Reading a minibinder's interface with a nucleotidyltransferase domain

The binder covers a surface of helices, strands and loops, where exposed aromatic side chains lie between a cluster of arginines and a group of aspartates. This surface belongs to the target, a polymerase beta nucleotidyltransferase domain-containing protein from the Parcubacteria group.

Target sequence: MIHMTSSEKRIKQQIKAISDMIATRFNPQRIILFGSHAWGSPTSNSDVDLFIIQQSRKTRLERQREIRSSLFPPELAIDLFVYTPKEVERRLAMGDFFVKDIMTKGKVLYARE

Starting binder sequence: MTLEEYIEEVRDILENSSGEEALEELEKVLSEAAELVKKDRPSVAEVEEFVDEFDDLLEELEEEGGYDNELLEEIADVYFPYKYRLKRIARAN

Folding the sequences together gives this model.
Amino acid sequence: MIHMTSSEKRIKQQIKAISDMIATRFNPQRIILFGSHAWGSPTSNSDVDLFIIQQSRKTRLERQREIRSSLFPPELAIDLFVYTPKEVERRLAMGDFFVKDIMTKGKVLYARE
Amino acid sequence: MTLEEYIEEVRDILENSSGEEALEELEKVLSEAAELVKKDRPSVAEVEEFVDEFDDLLEELEEEGGYDNELLEEIADVYFPYKYRLKRIARAN
């Protein structure tokens, strides 16, 4: 794919760097890119949407806050959703379209062995 | 109604309703907001402001410590799909 602009290459590299940092610091089960940067037509102002699967006893809001504050201050607008494996399983069983789309159409950036 | 008026309705729900009633009312408001975004085609920035205000309300509820963590998780379960959906609709406009 040779038609990627230098701006698109920079954004892709930044997304990878963010994913690697989250994986190193939090050791999640999976990091999934979704939304316009995964399956859409992103603009320079488009959020980078990350769905992170992390086993934890903390609340979802606490998990999201901890990871978000570790990214301070990113040059990219990042939208984080941090679910446990059990929460993902429960939401899929309930027919949650949001989680279903991410799990079926998202781009896996990181997966623990 | 405007997105600003919807966010005030969200605030009223979160302050004055409890349990399953709050979740039902919240989903109704979020569904109506999604329809408004489709029809009125506000800017991405206006939709992001709505989402930011909602996020702030959730943070306020968590910090006040008077709300059950289980209820906050259920609110997030209702809200997060709409957070993403609203932004997607706005970008398509």
């Amino acid at each position: 794919m040779i038609h990627m602009t230098s701006s698109e290459k920079r954004i892709k590299q930044q997304i990878k760097a963010i994913s690697d940092m989250i994986a190193t610091r939090f050791n999640p089960q999976r990091i999934i890119l979704f939304g316009s940067h995964a399956w859409g037509s992103p603009t320079s102002n488009s959020d980078v949407d990350l769905f992170i699967i992390q086993q934890s006893r903390k609340t979802r809001l606490e998990r999201q806050r901890e990871i978000r504050s570790s990214l301070f201050p990113p040059e990219l607008a990042i939208d984080l959703f941090v679910y446990t494996p059990k929460e993902v399983e429960r939401r899929l069983a309930m027919g949650d379209f949001f989680v279903k789309d991410i799990m079926t159409k998202g781009k896996v950036l990181y997966a623990r062995e | 109604m405007t997105l600003e008026e919807y966010i005030e309705e969200v605030r009223d729900i979160l302050e004055n309703s409890s349990g399953e009633e709050a979740l039902e009312e919240l989903e109704k408001v979020l569904s109506e907001a999604a329809e408004l975004v489709k029809k009125d085609r506000p800017s991405v920035a206006e939709v992001e402001e709505f989402v930011d205000e909602f996020d702030d309300l959730l943070e306020e509820l968590e910090e006040e410590g008077g709300y059950d963590n289980e209820l906050l998780e259920e609110i997030a379960d209702v809200y997060f799909p709409y957070k993403y959906r609203l932004k997607r609709i706005a970008r398509a406009n």

The binder is a helical protein of 93 residues that meets the target through its third and fourth helices. All complexes here are computer models, and the outcomes are predictions drawn from them, not measurements. Each design edits the parent, meaning the best binder so far, and is compared with it.

1. Q: What does D77W/R91E do to the starting binder? A: The modelled interface deteriorates sharply. In the parent, the binder's Asp77, on helix 4, forms salt bridges with the target's Arg60 and Arg91, while the binder's own Arg91 only grazes target Ser36 and Ser46. The variant cannot be placed reliably. Tryptophan cannot make those salt bridges, a plausible cost, but neither edit is tested alone.

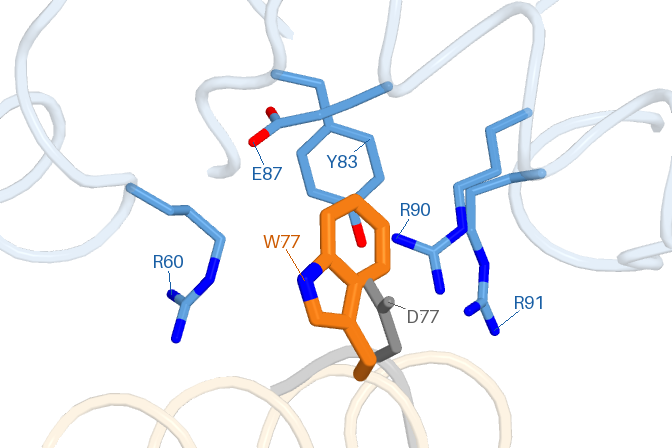
D77W near target Arg60, Arg90 and Arg91, with the old side chain gray, the new one orange and target residues blue. Here and below, any dashes link polar atoms that lie close in one sampled model; the text follows the consensus of the predictions, so the two can differ.

2. Q: How does L58F/E62Y/F80R fare? A: By the model, it is far less likely to bind. On helix 3, the parent's Leu58 and Glu62 touch target Leu61, and that glutamate pairs with target Arg65. On helix 4, its Phe80 rests against target Arg60, Gln64, Phe81 and Tyr83. No dependable complex emerges. The new arginine may repel target Arg60, though the other edits could also contribute.

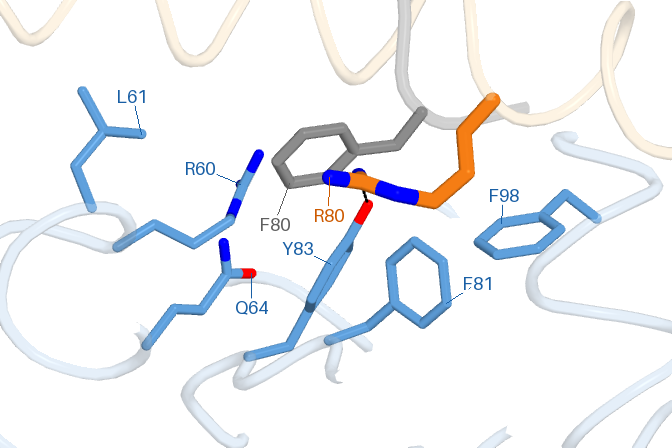
F80R with target Arg60, Gln64, Phe81 and Tyr83.

3. Q: What follows from R91Q alone? A: The modelled interface is essentially unchanged. The binder's Arg91, near the end of helix 4, only brushes target Ser36 and Ser46, and glutamine keeps no lasting contact. This parent seems to depend little on that charge.

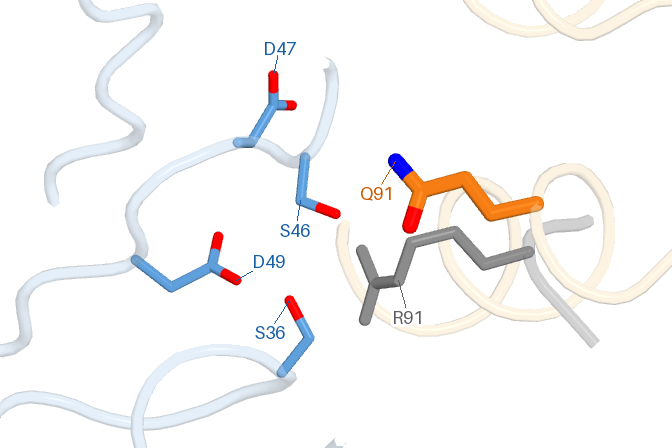
R91Q with target Ser36, Ser46 and Asp47.

4. Q: What is the effect of K83Y? A: Binding becomes much less likely in the model. The binder's Lys83, on helix 4, lies against target Phe81 and pairs with target Asp79, despite the nearby positive charge of target Arg68. With tyrosine, the placement is uncertain. A rigid, neutral ring probably suits this spot less well than a slender, flexible cation.

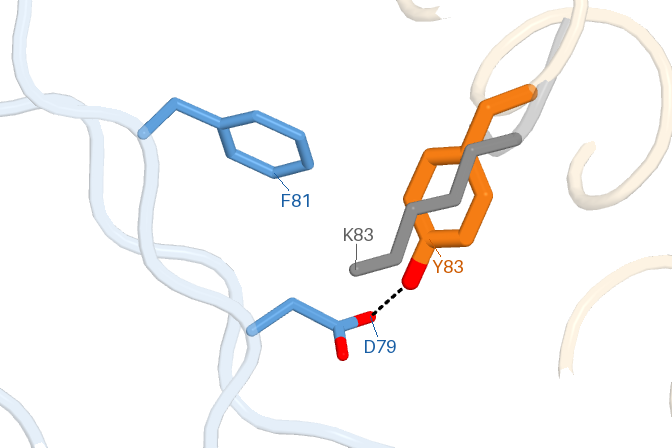
K83Y with target Asp79 and Phe81.

5. Q: How does the binder respond to E73W? A: Its modelled interface deteriorates severely. The binder's Glu73, early in helix 4, touches target Thr59 and engages target Arg60 through a salt bridge and a hydrogen bond to its backbone. Tryptophan removes a negative charge near target Glu87, yet yields no trustworthy complex. Its bulk may be hard to accommodate at this polar site.

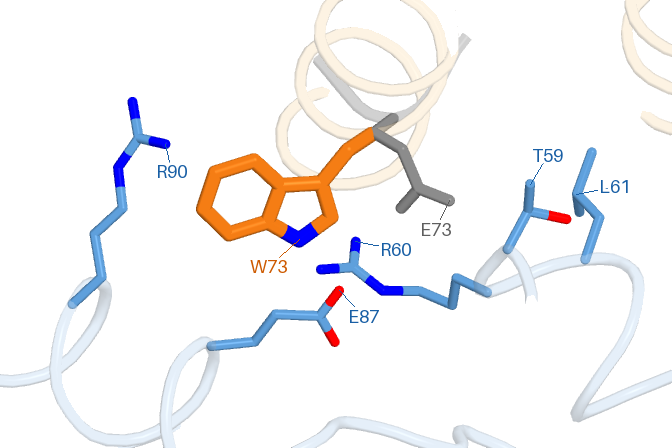
E73W with target Thr59, Arg60 and Glu87.

6. Q: What happens with E62Q/F80I/K87F? A: The model makes this design far less likely to bind and finds no secure placement. The edits remove the charges that pair binder Glu62 with target Arg65 and binder Lys87, on helix 4, with target Asp47 and Asp79. They also reshape position 80. A phenyl ring is a poor partner for aspartates, but its share of the loss is unknown.

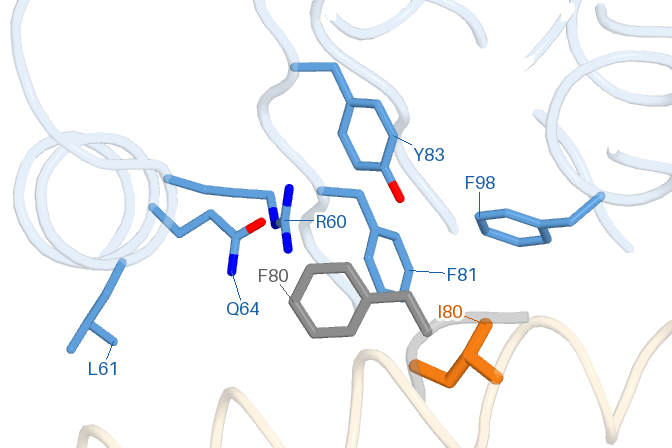
F80I with target Arg60, Phe81 and Tyr83.

7. Q: Where does E59A/D77N/F80H lead? A: To a large deterioration of the modelled interface. The parent's Glu59, on helix 3, has no persistent partner, whereas its Asp77 pairs with target Arg60 and Arg91 and its Phe80 meets target Phe81 and Tyr83. The variant's position is unresolved. Asparagine keeps aspartate's shape without its charge, which may matter, though histidine at 80 confounds the comparison.

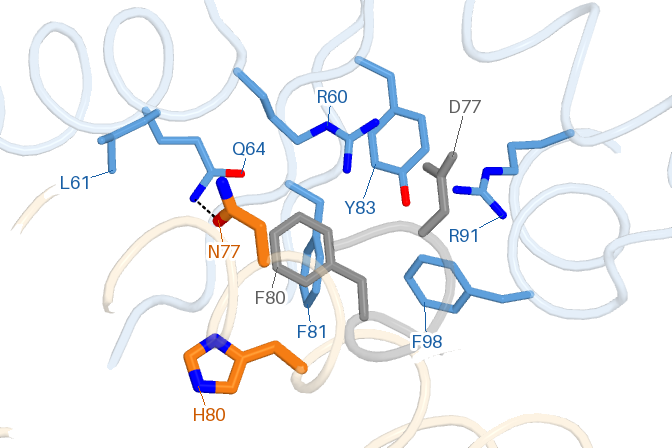
F80H and D77N with target Arg60, Phe81, Tyr83 and Arg91.

8. Q: How does E24S/N69D compare with the parent? A: It is less likely to bind, by the model. Binder position 24, on helix 2, makes no regular contact in either form. At the start of helix 4, Asn69 lies against target Thr59, while Asp69 meets target Leu61 instead. Binder Asp77 gains a hydrogen bond to target Tyr83, but binder Glu73 loses its Thr59 contact and its salt bridge with target Arg60. The rearrangement may cost more than it returns.

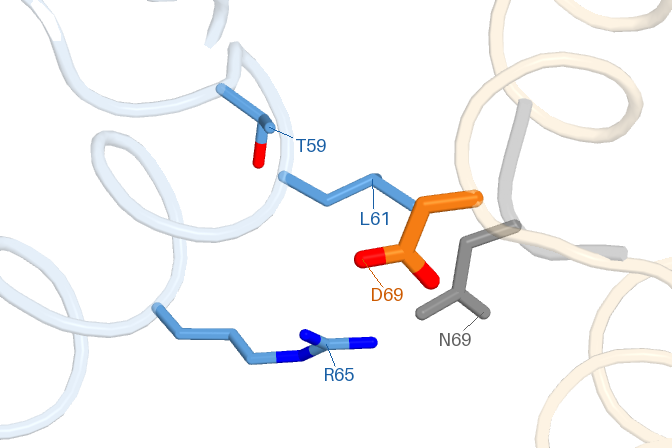
N69D with target Thr59, Leu61 and Arg65, the old binder overlaid on the new pose.

9. Q: What comes of F80N/K83E/Y84W? A: The modelled interface deteriorates greatly. Besides replacing binder Phe80, the edits reverse the charge of Lys83, which pairs with target Asp79, and enlarge Tyr84, which sits on helix 4 against target Phe34, Gly35 and Phe98. No reliable arrangement is found. Repulsion from Asp79 and crowding by tryptophan are both possible causes.

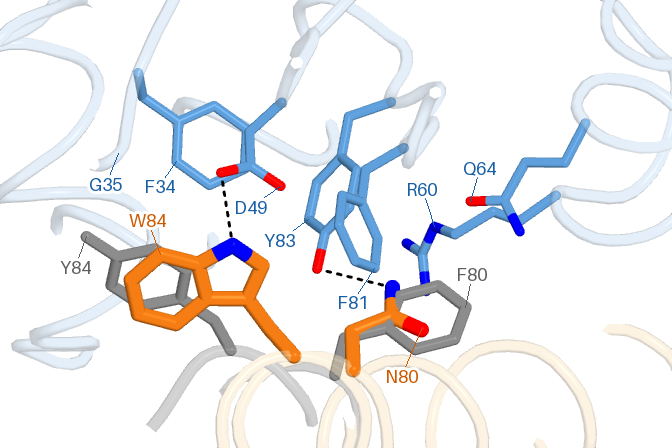
Y84W and F80N with target Phe34, Gly35, Phe81 and Tyr83.

10. Q: What does F80M/Y84L/K87Y do? A: Predicted binding becomes far less likely, with no convincing complex. Binder Phe80 and Tyr84 give up the rings that meet the target's aromatic residues, and binder Lys87 gives up its charge beside target Asp47 and Asp79. Staying hydrophobic at 80 and 84 is not enough in this combination, although no single edit can be blamed.

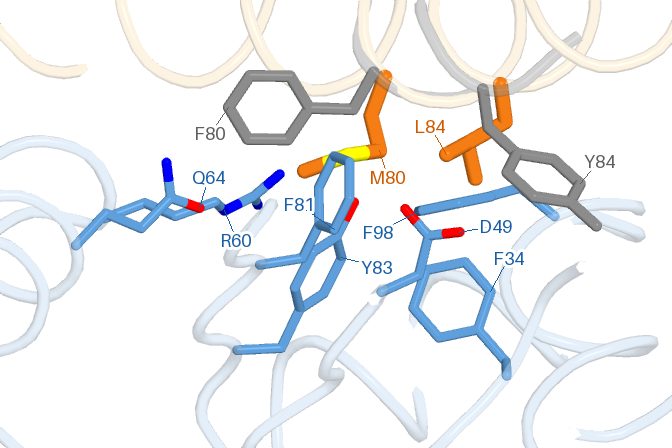
Y84L and F80M with target Phe34, Phe81 and Phe98, the variant overlaid on the earlier design's pose.

11. Q: What is the result of A76L? A: The modelled interface improves. On helix 4, the binder's Ala76 hardly reaches target Arg60, whereas leucine settles against both Arg60 and Leu61, probably filling spare room. Binder Glu59 and Arg91 gain salt bridges with target Arg65 and Asp47, respectively, and binder Tyr84 reaches target Phe81. Binder Lys83 loses its pairing with target Asp79, so that bridge appears dispensable, and contacts with target Thr59 loosen. This design becomes the parent.

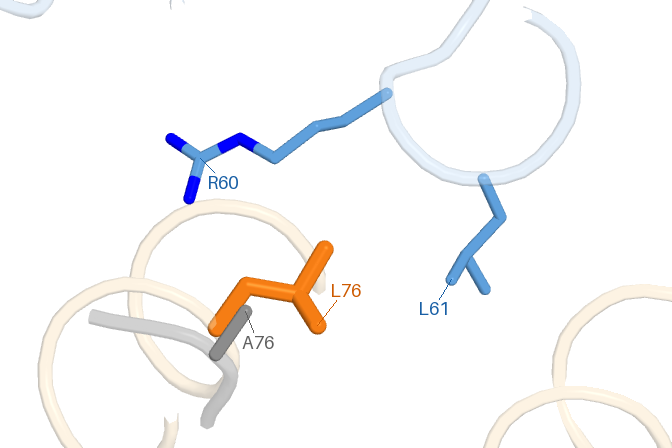
A76L with target Arg60 and Leu61.

12. Q: What does N69D do by itself on this parent? A: The modelled interface deteriorates. Asparagine and aspartate both just skim target Thr59, and the only new feature is that binder Glu62 approaches the target's Glu62, also negative. The contacts explain little, but the result suggests that Asp69 also contributes to the loss in design 8.

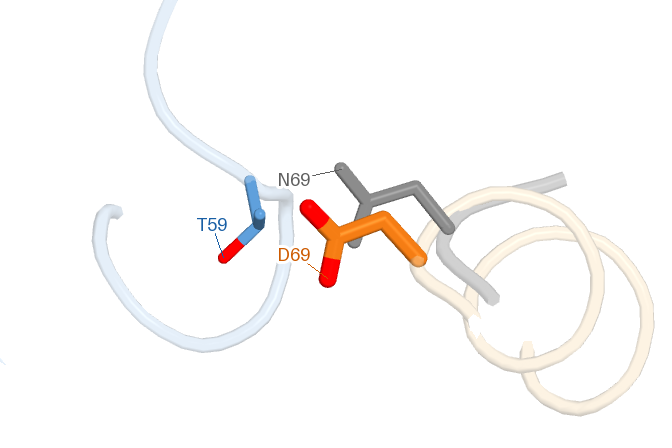
N69D with target Thr59.

13. Q: How does L72V/F80D/Y84F fare? A: By the model, it is far more likely to bind. Binder Asp80 stays against target Phe81 and, unlike phenylalanine, forms a salt bridge with target Arg60 and a hydrogen bond with target Tyr83. Binder Phe84 keeps the tyrosine's contacts with target Phe34, Gly35, Asp49 and Phe98, but not Phe81. Val72, on helix 4, largely withdraws from target Leu61, and binder Glu73 trades its hydrogen bond to the Arg60 backbone for contact with target Glu87. Asp80's polar bonds are an appealing explanation, but the edits are not separated, and all pass into the new parent.

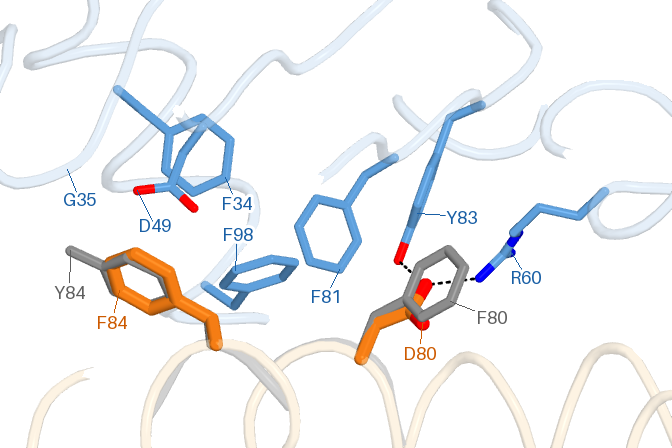
Y84F and F80D with target Phe34, Arg60, Tyr83 and Phe98.

14. Q: What follows from E73Q? A: The model finds binding about as likely as before. Binder Gln73 still lies against target Glu87, losing both the salt bridge with target Arg60 and the like-charge pairing with Glu87. These changes may cancel, suggesting that tryptophan's problem in design 5 is more size than charge. The parent keeps Glu73.

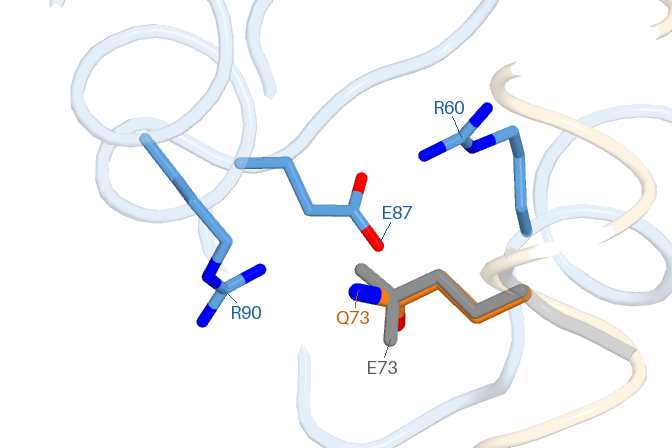
E73Q with target Arg60, Glu87 and Arg90.

15. Q: What is the effect of L58R? A: The modelled interface deteriorates sharply. Either side chain at this helix 3 position only grazes target Leu61. Yet binder Glu59 loses its salt bridge with target Arg65, and binder Glu62 its hydrogen bond with target Thr59, while binder Glu73 leaves target Glu87 and regains the Arg60 backbone. Arginine may unsettle the seating of helix 3 beside a positively charged part of the target.

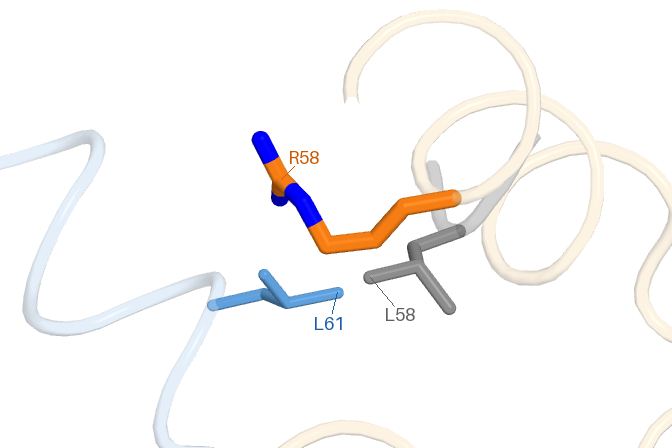
L58R with target Leu61.

16. Q: How does R88K compare? A: The modelled interface holds level. The binder's Arg88, late in helix 4, has no stable partner, while lysine forms a hydrogen bond with target Ser36. The added bond brings no clear benefit, and the edit is not kept.

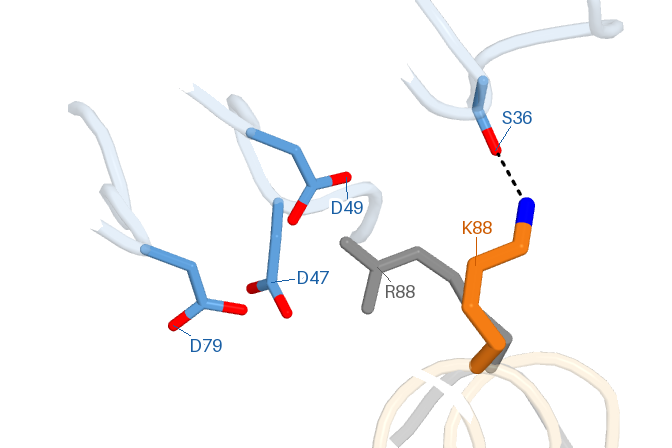
R88K with target Ser36, Asp47 and Asp49.

17. Q: What happens with E48D/R88Q? A: The design is more likely to bind, by the model. Binder position 48, on helix 3, has no consistent contact before or after, and Gln88 only brushes target Ser36 and Asp49, where arginine has no lasting contact. Such faint contacts do not explain the gain or show which edit supplies it. Both are kept.

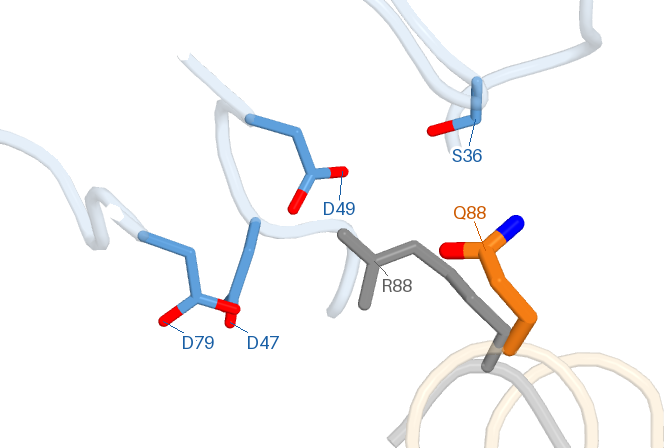
R88Q with target Ser36 and Asp49.

Design 17 is the best overall, carrying E48D/L72V/A76L/F80D/Y84F/R88Q. Its interface is confidently predicted, and the model makes it far more likely to bind than the starting design.

Final binder sequence: MTLEEYIEEVRDILENSSGEEALEELEKVLSEAAELVKKDRPSVAEVDEFVDEFDDLLEELEEEGGYDNELVEEILDVYDPYKFRLKQIARAN

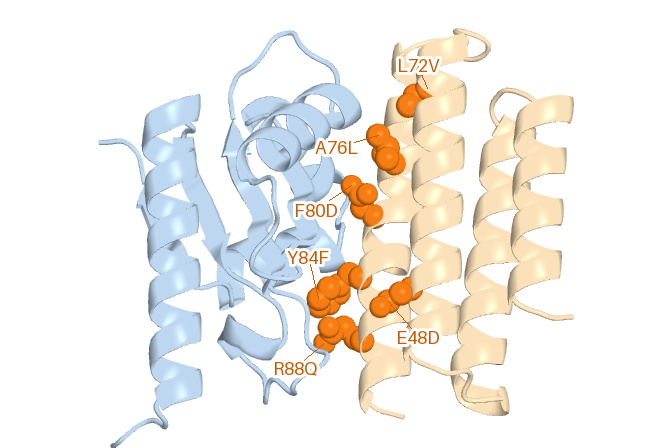
The whole final complex, with the target pale blue, the binder pale orange and side chains that differ from the start as orange spheres.

The predictions favor a binder whose helix 4 follows the target's pattern of charge. Its early and middle parts offer Glu73, Asp77 and Asp80 to target Arg60, with Glu73 and Asp77 also reaching target Arg90, and Asp77 target Arg91. Further along, binder Lys87 pairs with target Asp47 and Asp79, and binder Arg91 with Asp47. On helix 3, binder Glu59 pairs with target Arg65, and binder Glu62 hydrogen-bonds to target Thr59.

Among these charges, the models favor close nonpolar contact: leucine at binder position 76 against target Arg60 and Leu61, Pro81 against target Phe98, the chain of Lys83 along target Phe81, and phenylalanine at 84 over target Phe34, Gly35 and Phe98. Leu76 is the only gain isolated by a single edit, while support for the side chains at 77, 80, 84 and 87 comes from contacts and combined edits. Glutamine is tolerated at 73, and at 91 in the starting binder.

The predictions argue against tryptophan at binder position 73, tyrosine at 83, arginine at 58 and aspartate at 69. More tentatively, they also discourage removing the negative charge at 77 or the positive charge at 87.